The starting design was a helical minibinder of 67 residues, modelled against a DUF551 domain-containing protein from Streptomyces.

Target: MSEFIMPAGEEAHEILLDIAEEMVTIFHISRAEAVARINQAWGTQSFDEEPILLGHELPEHWAYAIYYVGDVPYWEAAADRSQWQVKEPPPSNSPMWTINPDA

Starting design: MSEEDRRMLEFLERLKRRIPPEDLTPEALHRYRDVMEGLAEELGVSAEAYLEAMRELRKLAREARAR

The binder's second helix lay against target E57, L58, E60 and W75. Its third helix crossed the target's G55 to P59 stretch and set a row of arginines against acidic target residues E11, D18, E21 and E22. All structures and outcomes here were computed, and none was measured in an experiment.

The first trial put P26->S in place, and predicted binding rose. In the binder's second helix, proline had only rested against target E60, whereas serine hydrogen-bonded to it, a likely source of the gain. Binder R58 also picked up contact with target L58. This variant became the current lead.

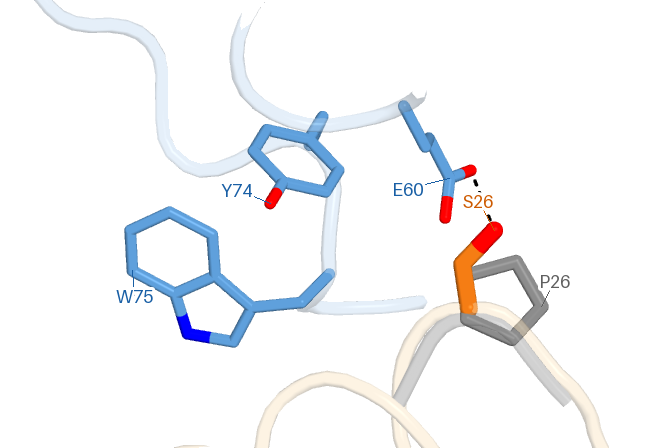
P26->S near target E60, Y74 and W75, with the old side chain gray, the new one orange and target residues blue. Only one of the repeated predictions is pictured each time, with dashes for its possible hydrogen bonds; the text goes by what most predictions agree on, which may be fewer bonds.

The L51->M, M54->V and L57->I variant was set against the current lead, and its predicted binding was far inferior. These third-helix residues had covered target G55 through L58, and without them no reliable pose emerged. Valine and isoleucine branch near the backbone and may have fitted poorly, but no single replacement could be blamed.

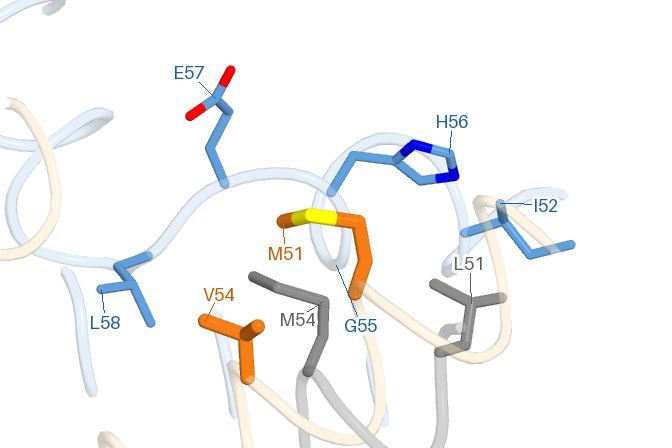
L51->M and M54->V, overlaid on the earlier pose, with target I52 and G55 through L58.

When L51->M and R58->L were made together, modelled binding went down sharply. Binder R58 had formed a salt bridge with target E11 and lain against I15, L58 and P59. Leucine, which cannot pair with an acid, sat against target H56 through L58, while M51 touched only H56. The binder shifted, and its R33 lost both polar links.

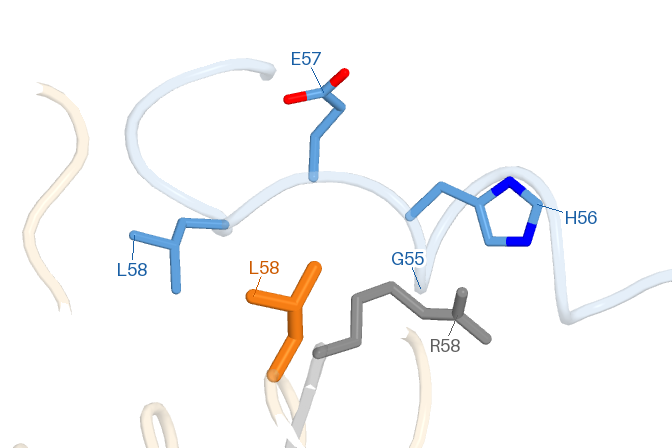
R58->L, with the old binder overlaid on the new pose, beside target G55 through L58.

For the R18->E and A47->E variant, predicted affinity improved. Position 18, in the first helix, had no lasting target contact before or after. At position 47, in the third helix, glutamate reached where alanine had not and hydrogen-bonded to target H56. That bond was a plausible explanation, though untested alone. Both replacements entered the current lead.

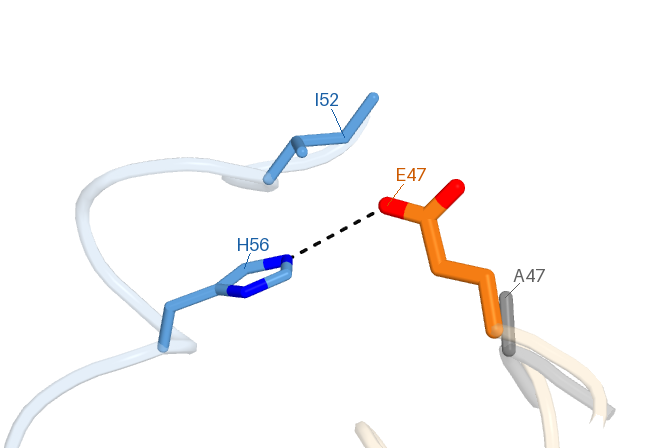
A47->E beside target I52 and H56.

With H30->G in place, the binder fell far short of the current lead in the prediction. The histidine ring had rested on target W75, while glycine merely grazed target L58. Losing that ring contact probably mattered, and glycine may also have loosened the second helix. New contacts from binder R33, R62 and R65 did not compensate.

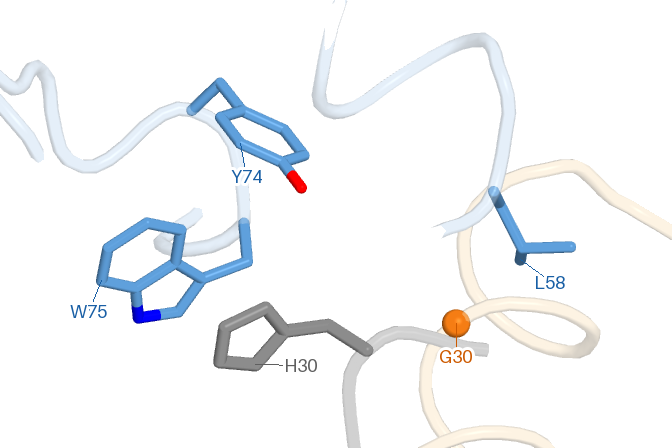
H30->G with target L58, Y74 and W75.

The model suggested that I19->L, Y50->F and E56->I left affinity about where it was. Binder positions 19, in a loop, and 56, in the third helix, stayed clear of the target. Phenylalanine lay against target H56 as tyrosine had, so the hydroxyl seemed dispensable. The current lead was kept.

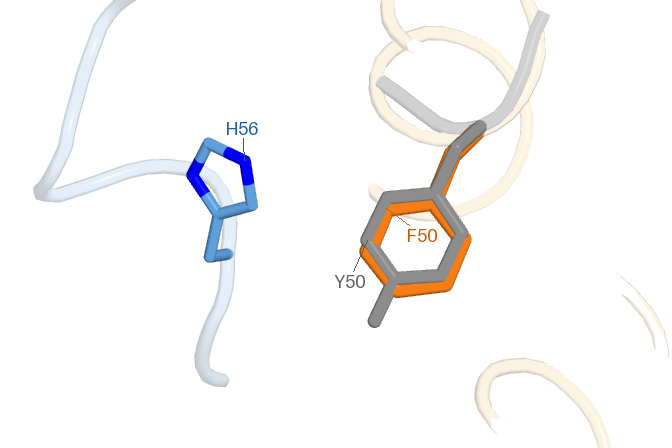
Y50->F beside target H56.

With H30->W, Y50->Q and R65->I in place, predicted binding fell steeply. The original residues had met target W75, H56 and E22, respectively, but the variant could not be placed with confidence. A bulkier ring at 30, a missing ring at 50 and a lost positive charge at 65 were all possible causes.

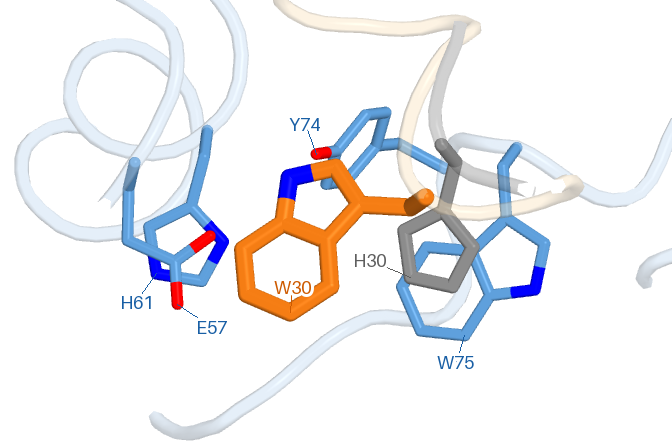
H30->W, overlaid on the earlier pose, with target E57, H61, Y74 and W75.

Compared with the current lead, the S26->G and R33->H variant was inferior in computed binding. Glycine gave up the hydrogen bond to target E60. In the same helix, histidine kept the arginine's bond to the backbone of target H56 but lost the salt bridge to E57. Binder E37 also came near that acid, perhaps adding repulsion.

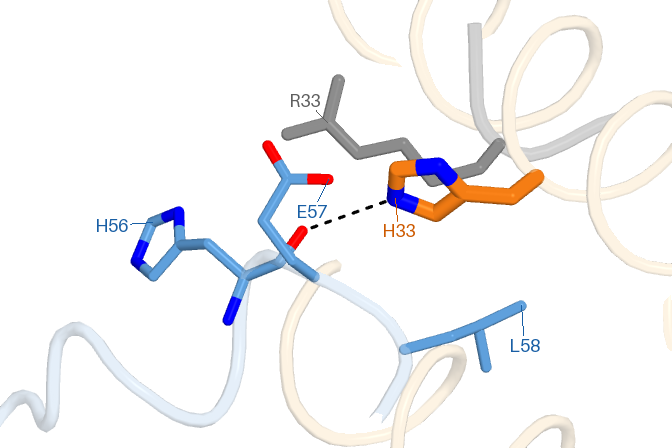
R33->H with target H56, E57 and L58.

Making L51->I, M54->K and R55->H sent predicted binding far down. Binder I51 lost hold of target G55 and H56, and H55 lost the arginine's salt bridge to target E11. Lysine traded methionine's packing on target E57 and L58 for a hydrogen bond to the H56 backbone. Binder E47 and Y50 also let go of H56, suggesting a broadly loosened third helix.

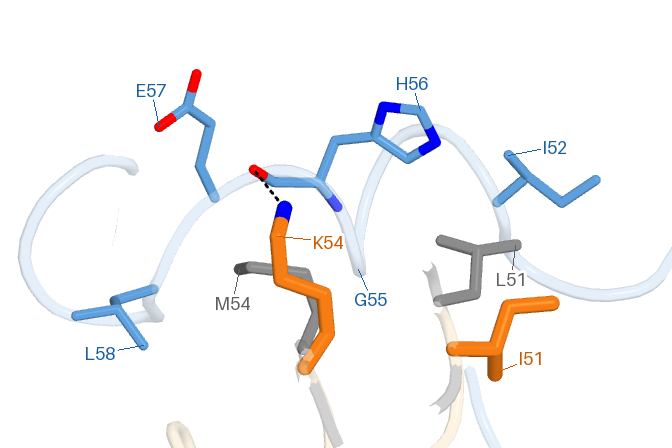
M54->K and L51->I with target I52 and G55 through L58.

For the L57->Y and R65->P variant, expected affinity declined greatly. Tyrosine hardly reached target L58, where leucine had packed. Proline gave up the salt bridge to target E22 and may have distorted the end of the helix. Binder R33 also lost its bond to the target backbone.

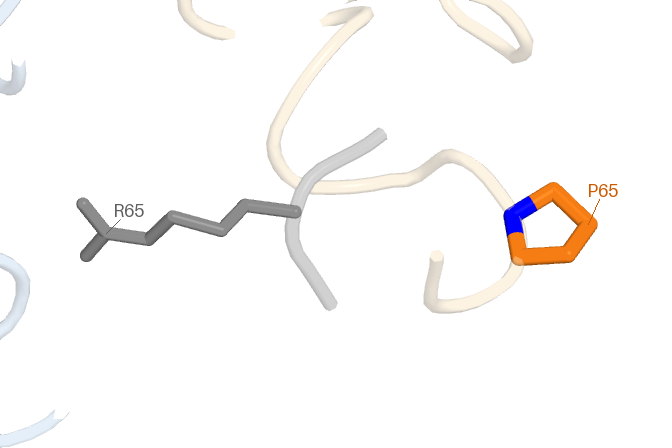
R65->P, with the old binder overlaid on the new pose and no target residue near enough to draw.

With M54->Q alone, the binder was predicted to underperform the current lead. Methionine had packed against target E57 and L58, whereas glutamine only brushed G55, H56 and L58. The two side chains are similar in length, so this spot appeared to favor a nonpolar one.

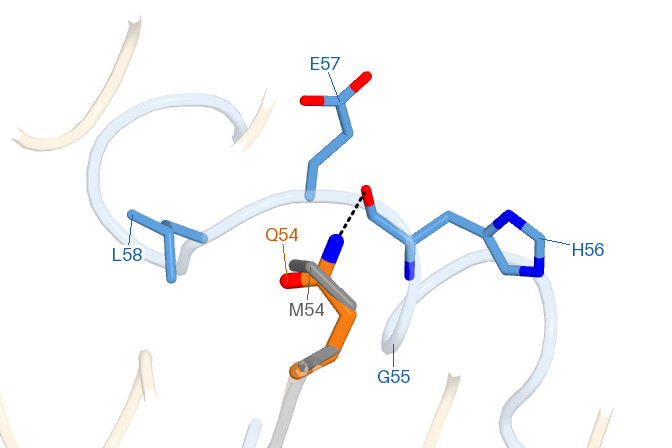
M54->Q with target G55 through L58.

The model suggested that L29->I and R33->E left affinity much lower than before. Binder position 29 skimmed target L58 with either side chain. At 33, glutamate lost the bond to the backbone of target H56 and put a negative charge beside E57. Turning attraction into repulsion was the likelier cause.

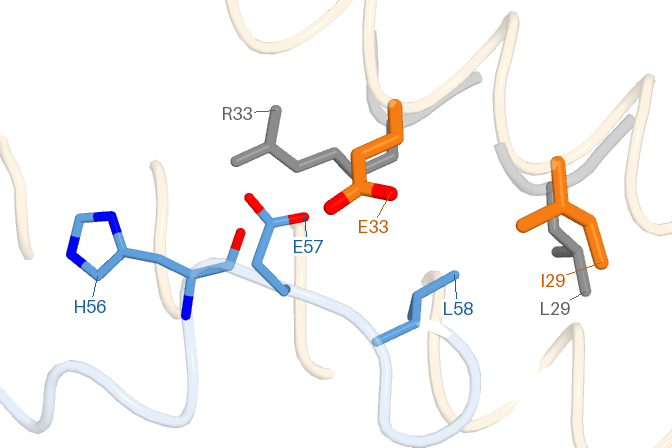
R33->E and L29->I with target H56, E57 and L58.

With L29->I and R62->E in place, modelled binding fell a long way. Isoleucine again made only glancing contact with target L58. Binder R62 had paired with target D18, and glutamate found no steady partner there. This suggested a need for positive charge, although a cost from the isoleucine could not be excluded.

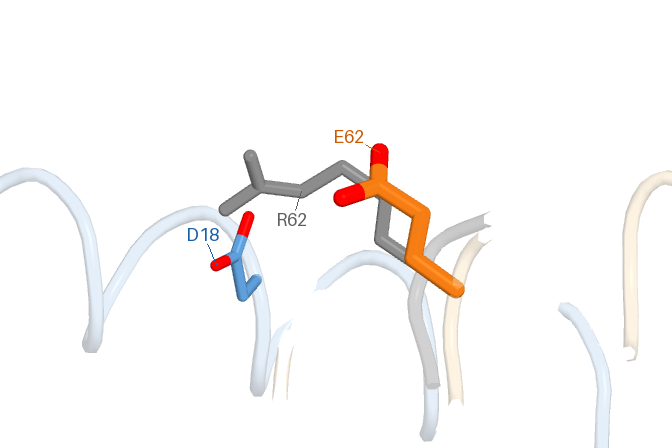
R62->E with target D18.

The L57->I and R58->K variant proved far inferior to the current lead in predicted binding. No dependable pose remained, although both replacements were conservative. Lysine kept the charge but may not have matched arginine in bridging to target E11 while lying on I15 and P59. Isoleucine might equally have disturbed the packing on target L58.

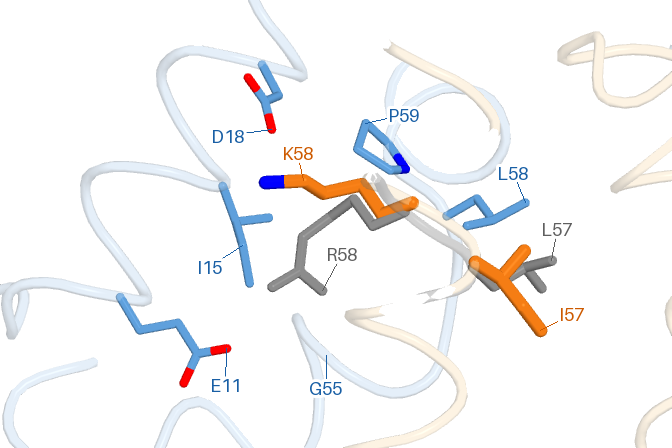
R58->K and L57->I, overlaid on the earlier pose, with target E11, I15, L58 and P59.

When L51->F and R58->S were made, computed binding went down heavily. Phenylalanine met target I52 and G55 but left H56, and the short serine kept only P59. Binder R55 swung from target E11 to E14 and D18, so neither arginine's bridge to E11 survived. The new salt bridges apparently could not make up the loss.

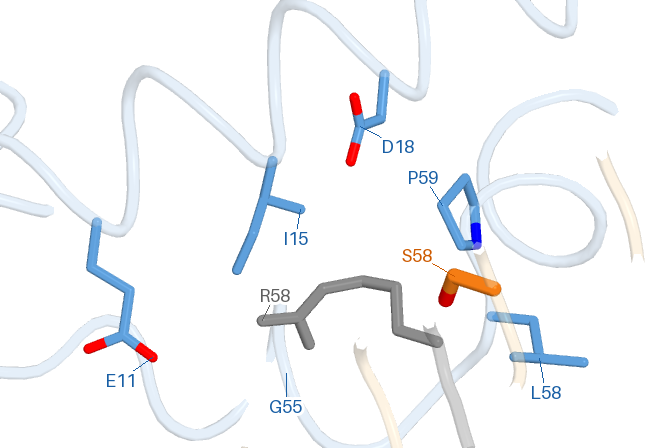
R58->S with target E11, I15, D18 and P59.

For the L39->R, Y50->F and K59->E variant, predicted affinity improved. Binder positions 39 and 59, in the second and third helices, had no stable target contact before or after, and F50 preserved the ring packing on target H56. The contacts did not explain the gain. All three replacements passed into the current lead.

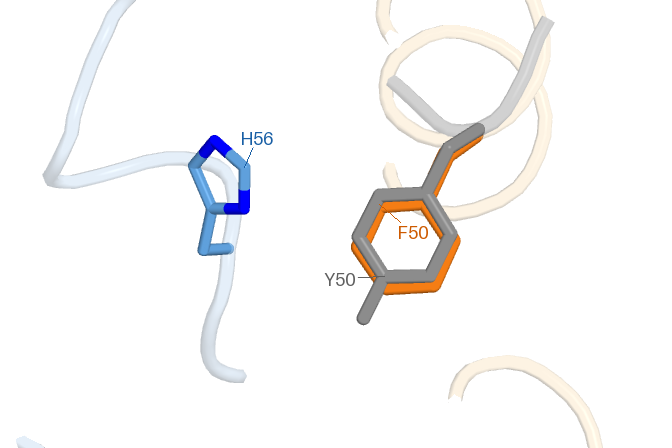
Y50->F against target H56.

With M54->L and R55->Q in place, the binder was predicted to trail the current lead badly. Leucine stayed nonpolar but lay against target H56 instead of E57 and L58, and neutral glutamine lost the salt bridge to target E11. Binder R58 gained a bridge to target D18 but left L58. Either replacement could have driven the decline.

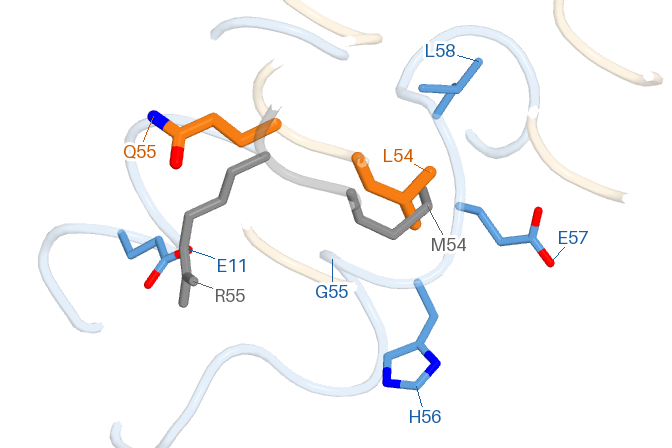
M54->L and R55->Q with target E11 and G55 through L58.

The best design overall carried R18->E, P26->S, L39->R, A47->E, Y50->F and K59->E. Its modelled interface was confident, and it was predicted to bind far better than the starting design.

Final design: MSEEDRRMLEFLERLKREIPPEDLTSEALHRYRDVMEGRAEELGVSEEAFLEAMRELRELAREARAR

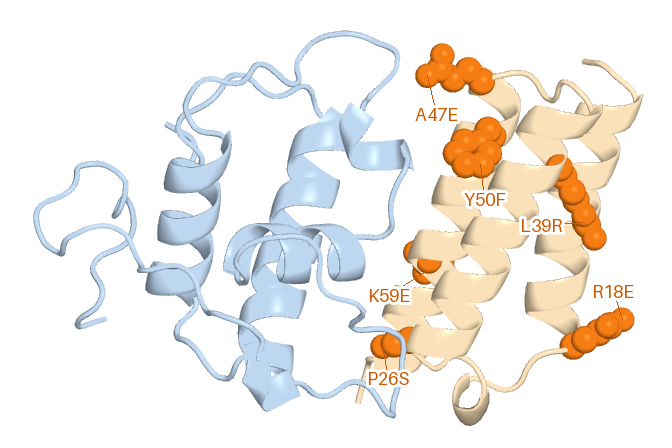
The final complex, with the target pale blue, the binder pale orange and side chains that differ from the start as orange spheres.

The predictions favored a close-fitting hydrophobic center. Binder L51, M54 and L57 covered target G55 through L58, with an aromatic ring at 50 against target H56 and histidine at 30 against target W75. Around this center, they favored hydrogen-bonding side chains: serine at 26 for target E60 and, less certainly, glutamate at 47 for target H56.

They also favored arginines facing the target's acids: binder R33 at target E57, R55 and R58 at E11, R62 at D18, and R65 at E22 and E60. The things to avoid were removing the ring at 30, putting a polar side chain at 54, and neutralizing or reversing those positive charges. Even conservative replacements in the center accompanied large predicted losses, although most came in combinations that left their individual costs unknown.